Substitutions in a minibinder designed against an NADPH-dependent FMN reductase-like protein

The starting design was a 65-residue minibinder with three helices and a short C-terminal loop. It had no reliably predicted position on its target, an NADPH-dependent FMN reductase-like domain-containing protein from saccharomyceta. All structures and binding outcomes described here were computed, and none came from an assay.

Target sequence: MSSPTPPSIGVILCSSRQPRVCPQIAAFVTETIETRTSPSPPDPHAAPPPPPPPPAHLHTIDLAAWNLPLFDEPNIPSQITAPSGYSRPHTRAWSQEVRKHAAFVFVLPQYNWGYPAVVKNAIDYLFHEWRGKPAMIVSYGGHGGGKAAGQLRQVLQGVRMHVAETMPALAFPSERFVLRASKGEELPLRGDEGIWRSERAVVREAFEELMALVSRR

Starting binder sequence: MREEEFREDEEMSDEEYEEFERKYADEEFLDRVYSGDPEGMSPLEFRVYLRLRALIKRLMENDYI

Folding the sequences together gives this model.
Amino acid sequence: MSSPTPPSIGVILCSSRQPRVCPQIAAFVTETIETRTSPSPPDPHAAPPPPPPPPAHLHTIDLAAWNLPLFDEPNIPSQITAPSGYSRPHTRAWSQEVRKHAAFVFVLPQYNWGYPAVVKNAIDYLFHEWRGKPAMIVSYGGHGGGKAAGQLRQVLQGVRMHVAETMPALAFPSERFVLRASKGEELPLRGDEGIWRSERAVVREAFEELMALVSRR
Amino acid sequence: MREEEFREDEEMSDEEYEEFERKYADEEFLDRVYSGDPEGMSPLEFRVYLRLRALIKRLMENDYI
């Protein structure tokens, strides 16, 4: 029987532009996942304090900070089965990082009707490190980033990942927030009055799907 | 006759634009930008308004947020 050691899940920040709001969006996603699905109203007959959150460790992977050069491996990644098989030190480090995680959450802006180039580049470096691993996609944008999410899903399926079917698409509720986000300004995402308070349920649903896929490995 | 053959809203530097925006971007002005209501704006306000509307349109079309 495998140990119930909590799985490590990489939360990939898929933006490269400065300024940006992707870190705030990722914080919203991780907070939503880490809080229980319902802070139950107090019930004098309820069981003791709610149990701890589901055992998963969320680790931020910021592609802008990784700063991977444009794909520069001389050999085809699908033929490389160990980190030592890559020629470049940055590829070996990236391979080791991806290998640490059982699954991934892609926090995804939309750039020019698709996913940002930095995401495709990071994916292109590897193959077996992705293969068989679950993923979920949370997109955001003026219209929720759905074109980027759909295109990324196709790519992730192509490298043999198992993508959660629920794909939250976080749309800014007005042009005001779109302009503020374009400038990297702080957005009102936290709490019961946050602009995406009603989206927390779909984010949690996607994460439950992700964890079901992780448990089936 | 000047070298200032004007396309200033197209040739304005990012720094010049940001300065004009800060000067004219009080809450009331921005509300009019967001509602698409240029009525009564001075010529300078209207140039900033047009630049902001163009930016908003591109952000809605292409994102980069």

Step 1 made the binder substitutions Glu21→Ile in helix 1, Leu52→Phe in helix 3 and Tyr64→Ile in the terminal loop, none at a position with defined contacts. The variant's predicted binding was weaker than that of the starting design, which remained the running best. Its placement was also uncertain, so contacts offered no explanation.

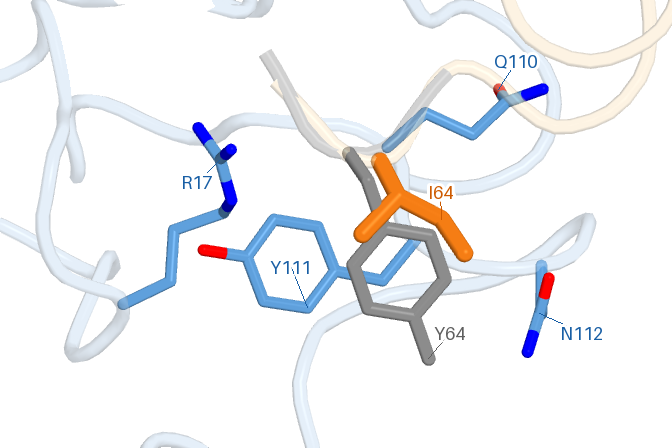
Tyr64→Ile near target Arg17, Gln110, Tyr111 and Asn112, with the old side chain gray, the new one orange and target residues blue. Throughout, dashed lines are the polar contacts of just the one model drawn; the discussion ignores those that don't recur across predictions.

Step 2 introduced Asp63→Ser in the loop, again without known prior contacts. Of the two designs, the variant was by far the better predicted binder, and it became the running best. The binder now had a defined position, with Ser63 hydrogen-bonded to the backbone of target Gln110 and Gly142. A small, neutral residue probably fitted against this backbone more easily than a carboxylate, which is costly to bury.

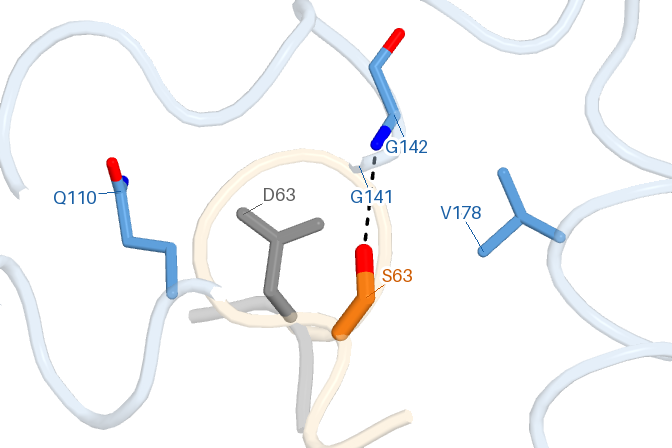
Asp63→Ser with target Gln110, Gly141, Gly142 and Val178.

Step 3 tested Asn62→Phe at the end of helix 3. Asn62 had packed against target Asn112 and hydrogen-bonded to the backbone there and at Trp113. Predicted affinity decreased, and Asn62 was kept. Phe62 lay against both target residues and made a backbone hydrogen bond with Asn112, but Ser63 lost its bonds to Gln110 and Gly142. The ring may have displaced the neighboring loop.

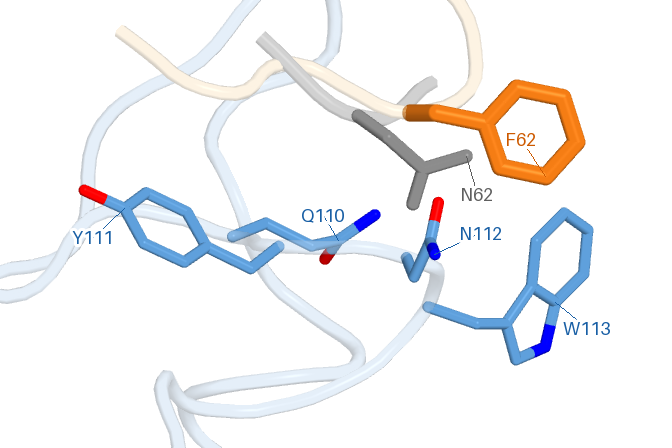
Asn62→Phe with target Gln110, Tyr111, Asn112 and Trp113.

Step 4 made Met60→Ile in helix 3, where methionine had touched target Gly142, His143, Glu175 and Val178. Given this substitution, the binder was expected to bind worse, and it was not carried forward. Ile60 no longer reached Glu175, and hydrogen bonds from binder Asn62 and Ser63 to the target's Gln110–Trp113 loop disappeared. The branched side chain perhaps fitted poorly with these particular neighbors.

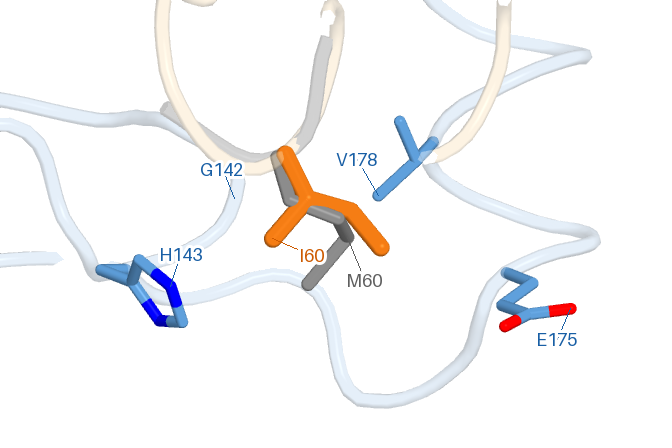
Met60→Ile with target Gly142, His143, Glu175 and Val178.

Step 5 combined Ala25→Tyr in helix 1, Asp31→Glu in helix 2 and Tyr64→Trp. Ala25 had grazed target Lys183, and Asp31 had formed a salt bridge with Arg176. Tyr64 had rested on target Arg17, Tyr111 and Asn112, with hydrogen bonds to Arg17, Gln110 and Asn112. The prediction placed the variant above the running best, and all three substitutions were retained. Tyr25 packed against Lys183, Glu31 kept the salt bridge, and Trp64 kept the tyrosine's contacts except the Asn112 hydrogen bond. Binder Glu61 also gained a salt bridge with target Lys147. Larger aromatic surfaces may have helped, but no substitution could be credited alone.

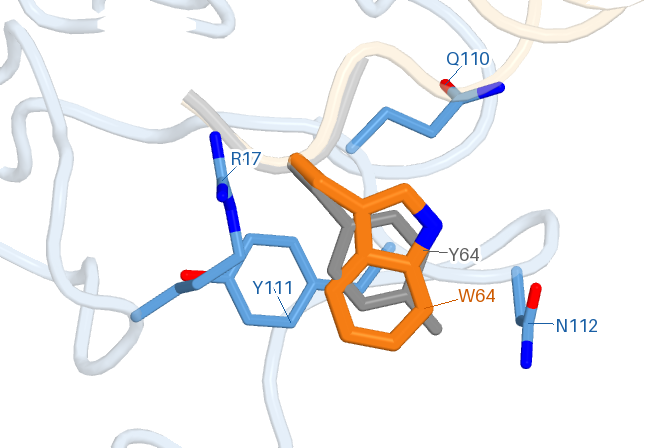
Tyr64→Trp with target Arg17, Gln110, Tyr111 and Asn112.

Step 6 applied Asn62→Phe to the new running best, in which Asn62 hydrogen-bonded to target Gln110 as well as Asn112 and Trp113. The binder was predicted to bind less tightly, and the substitution was dropped. Phe62 covered Asn112 and Trp113, but the Gln110 bond was gone, as were binder Met60's backbone bonds to target Gly142 and His143. In this setting, the added packing apparently did not repay the lost hydrogen bonds.

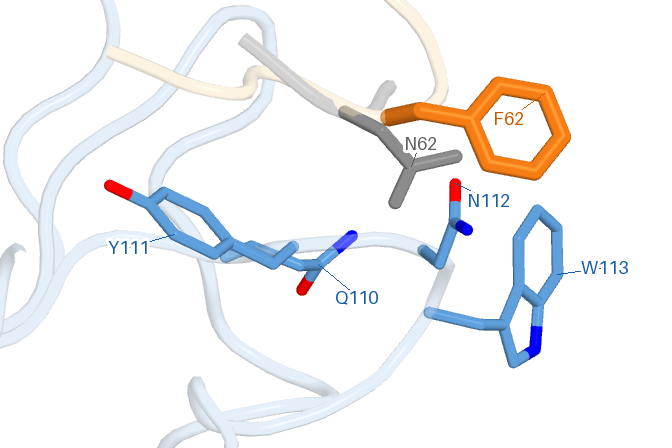
Asn62→Phe with target Gln110, Tyr111, Asn112 and Trp113.

Step 7 combined Met60→Ile, Asn62→Phe and Ser63→Gly. Met60 had contacted target Gly142, His143, Glu175 and Val178, Asn62 had bonded to Gln110, Asn112 and Trp113, and Ser63 had bonded to the Gln110 backbone. Predicted binding was stronger, and this variant became the running best. Ile60 packed against Gly142, His143 and Val178. Phe62 lay on Trp113 and made backbone hydrogen bonds with both it and Asn112, while Gly63 only brushed Gln110. Binder Trp64 regained the hydrogen bond to target Asn112, and Ile65 reached Gly141. Two substitutions that had been unfavorable singly were thus part of a favorable set. Glycine's flexibility may have let the loop accommodate them, although its effect was not isolated.

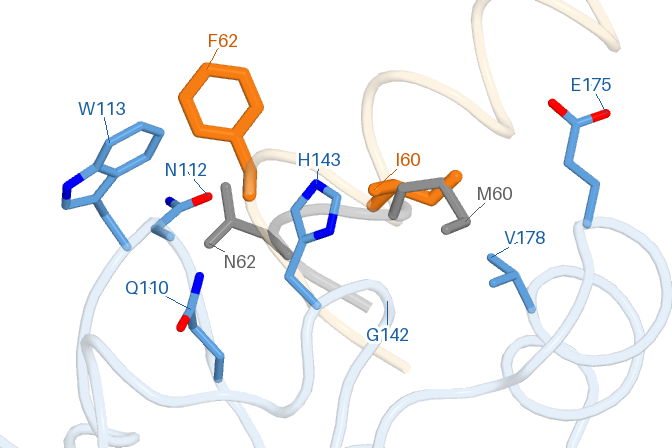
Met60→Ile and Asn62→Phe with target Gln110, Asn112, Trp113, Gly142, His143, Glu175 and Val178.

Step 8 made Glu27→His in helix 2, with Leu59→Asp and Glu61→Tyr in helix 3. Glu27 had sat near the like-charged target Glu185, Leu59 against Val178 and Ser182, and Glu61 against Trp113. The running best was by far the better predicted binder and was kept. The variant could not be placed reliably. Putting a charge against the nonpolar Val178 was one plausible cause.

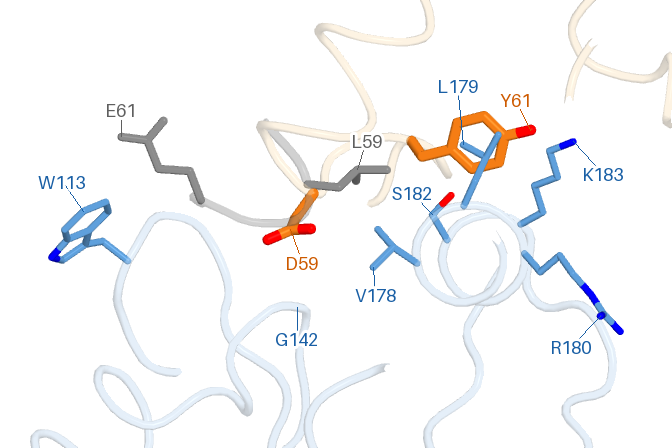
Leu59→Asp and Glu61→Tyr, overlaid on the earlier design's pose, near target Trp113, Val178, Leu179 and Ser182.

Step 9 introduced Leu30→Gln in helix 2, Leu59→Gln and Glu61→Asp. The leucines had covered target Leu179, Val178 and Ser182, and Glu61 had touched Trp113. Predicted affinity fell sharply, leaving the running best unchanged. No dependable binding position emerged, possibly because polar amides were poor replacements for leucines on the hydrophobic face of this target helix.

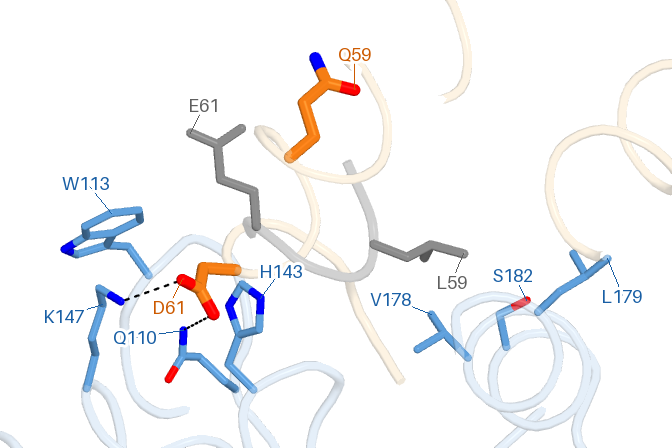
Glu61→Asp and Leu59→Gln near target Trp113, Lys147, Val178, Leu179 and Ser182.

Step 10 made Leu55→Tyr, Leu59→Val and Glu61→Lys, all in helix 3. Leu55 had lightly touched target Leu179, Leu59 had met Val178 and Ser182, and Glu61 had met Trp113. The binder was expected to bind much worse, and the set was discarded. Tyr55 packed against Leu179 and Lys61 against Trp113, but Val59 reached only Val178. Binder Ile65 gained backbone hydrogen bonds while losing its packing against target Gly141 and Val178. Valine may have been too short, or the charge reversal unfavorable near target Lys147.

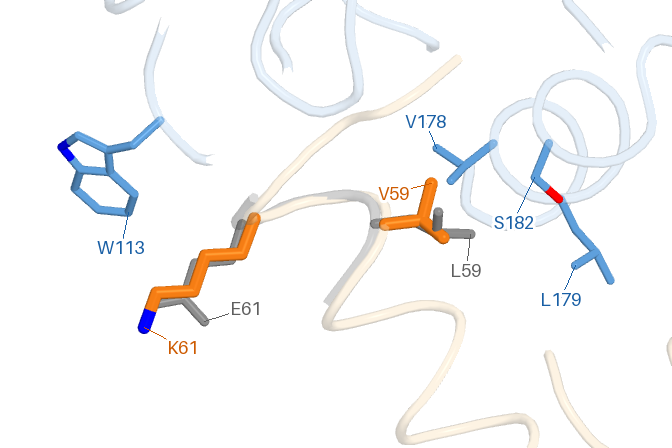
Leu59→Val and Glu61→Lys with target Trp113, Val178, Leu179 and Ser182.

Step 11 combined Tyr24→Val in helix 1, Glu27→Tyr and the terminal Ile65→Leu. Tyr24 had packed against target Lys183 and bonded to it through the backbone, Glu27 had lain near Glu185, and Ile65 had contacted Gly141, Phe172, Val178 and Ala181. The prediction put the variant below the running best, which stood. Tyr27 hydrogen-bonded to Glu185, and Leu65 added contacts with Tyr140 and Ser182. However, Val24 lost the Lys183 packing, and binder Phe62 lost its backbone bond to target Trp113. These losses may have outweighed the gains.

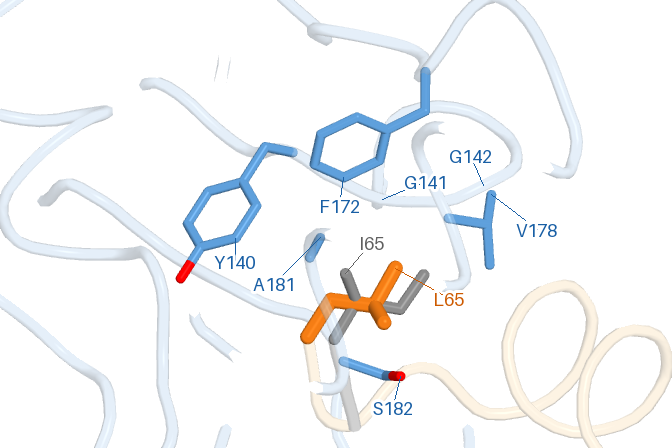
Ile65→Leu with target Tyr140, Gly141, Phe172, Val178, Ala181 and Ser182.

Step 12 made Tyr25→Ile, Glu31→Lys and Ile60→Val. Tyr25 had by then only skimmed target Lys183, Glu31 had paired with Arg176, and Ile60 had packed against Gly142, His143 and Val178. The binder was predicted to bind far less tightly, and none was kept. Its position on the target became uncertain. Repulsion between Lys31 and target Arg176 was a likely contributor, though the other substitutions could have shared the cost.

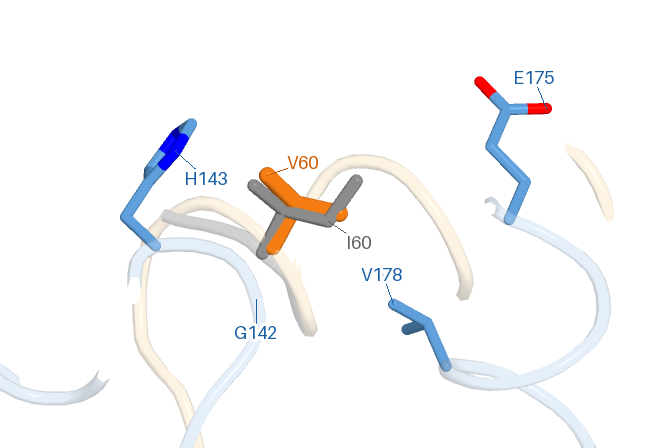
Ile60→Val near target Gly142, His143, Glu175 and Val178.

Step 13 introduced Tyr24→Leu, Arg53→Lys in helix 3 and Phe62→Asn. Tyr24 had contacted target Lys183, Arg53 had marginally touched Glu175, and Phe62 had engaged Asn112 and Trp113. Predicted binding was weaker, so the running best was retained. Leu24 packed against Leu179 and Lys183, and Asn62 kept the backbone bonds and added a hydrogen bond to Trp113. Lys53 had no stable partner, and binder Glu61 left target Trp113. These mixed changes did not clearly explain the decline.

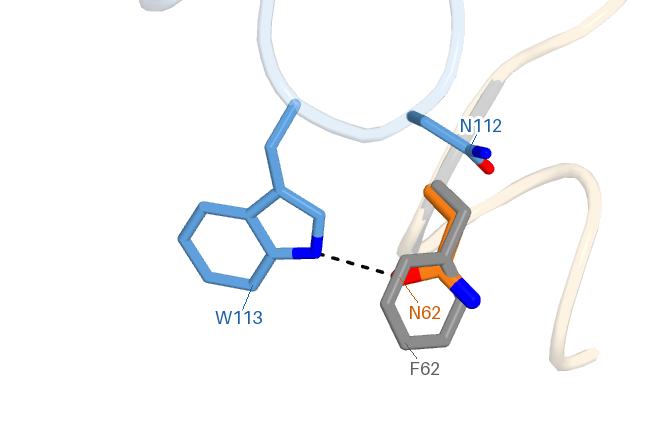
Phe62→Asn with target Asn112 and Trp113.

Step 14 tested Glu31→Leu alone, at the position that formed the salt bridge with target Arg176. Of the two designs, the running best was much the better predicted binder, and Glu31 stayed. Leu31 made no persistent contact with the target. Because nothing else was substituted, this supported the inference that an acidic partner for Arg176 was important.

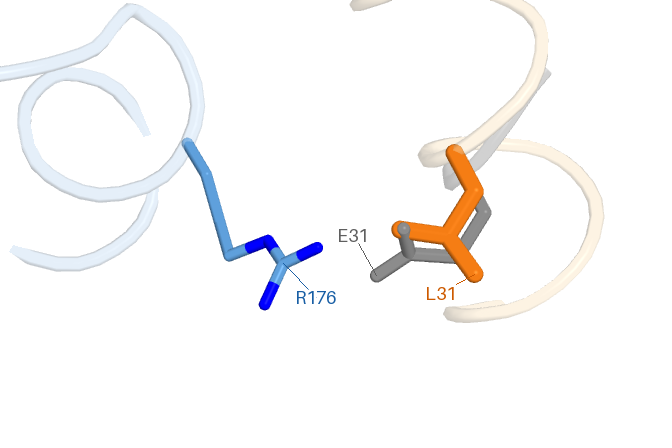
Glu31→Leu with target Arg176.

Step 15 combined Tyr34→Leu in helix 2, Arg53→Tyr and Phe62→His. Tyr34 had spanned target Glu175, Arg176 and Leu179, Arg53 had grazed Glu175, and Phe62 had engaged Asn112 and Trp113. Predicted affinity decreased greatly, and the variant was set aside. It had no well-defined placement. Removing the broad ring at binder position 34 may have mattered, but the three effects could not be separated.

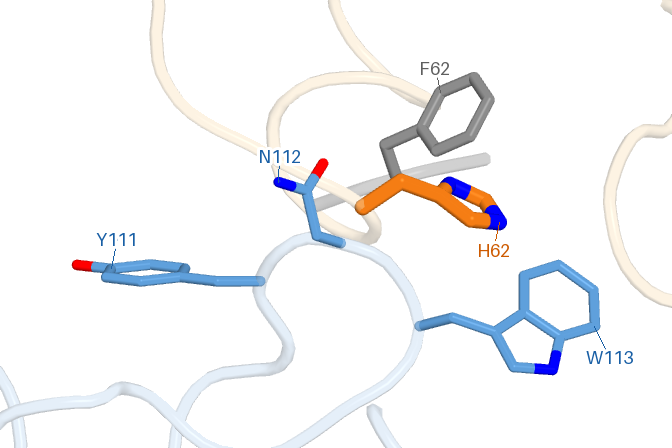
Phe62→His near target Tyr111, Asn112 and Trp113.

The best design overall came from step 7 and carried Ala25→Tyr, Asp31→Glu, Met60→Ile, Asn62→Phe, Ser63→Gly and Tyr64→Trp. It had a confidently modelled interface and was predicted to bind far better than the starting design.

Final binder sequence: MREEEFREDEEMSDEEYEEFERKYYDEEFLERVYSGDPEGMSPLEFRVYLRLRALIKRLIEFGWI

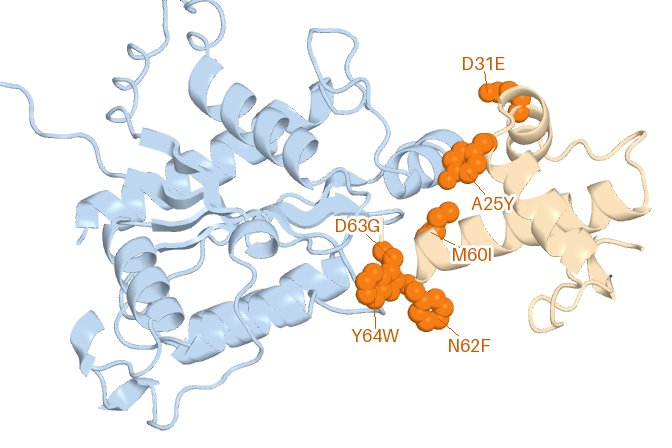
The whole final complex, with the target pale blue, the binder pale orange and side chains that differ from the start shown as orange spheres.

Along the target helix from Glu175 to Lys183, the predictions favored an acidic residue at binder position 31 to pair with Arg176, surrounded by hydrophobic or aromatic side chains. Binder Leu30, Tyr34 and Ile56 covered target Leu179, Leu59 and Ile60 covered Val178, and Tyr24 lay against Lys183. At the target's Gln110–Trp113 loop, they favored backbone hydrogen bonding from binder positions 62 and 64, a small neutral residue at 63, and a large aromatic at 64 that also met target Arg17. Binder Ile65 supplied nonpolar packing against target Phe172, Val178 and Ala181. Ile60 and Phe62 were favored only when introduced together with Gly63.

The predictions argued most directly against aspartate at binder position 63 and against removing the acid at 31. Polar or shorter replacements for binder Leu30, Tyr34, Leu59 and Ile60, and replacements of Glu61, also appeared in strongly disfavored variants, though only alongside other substitutions.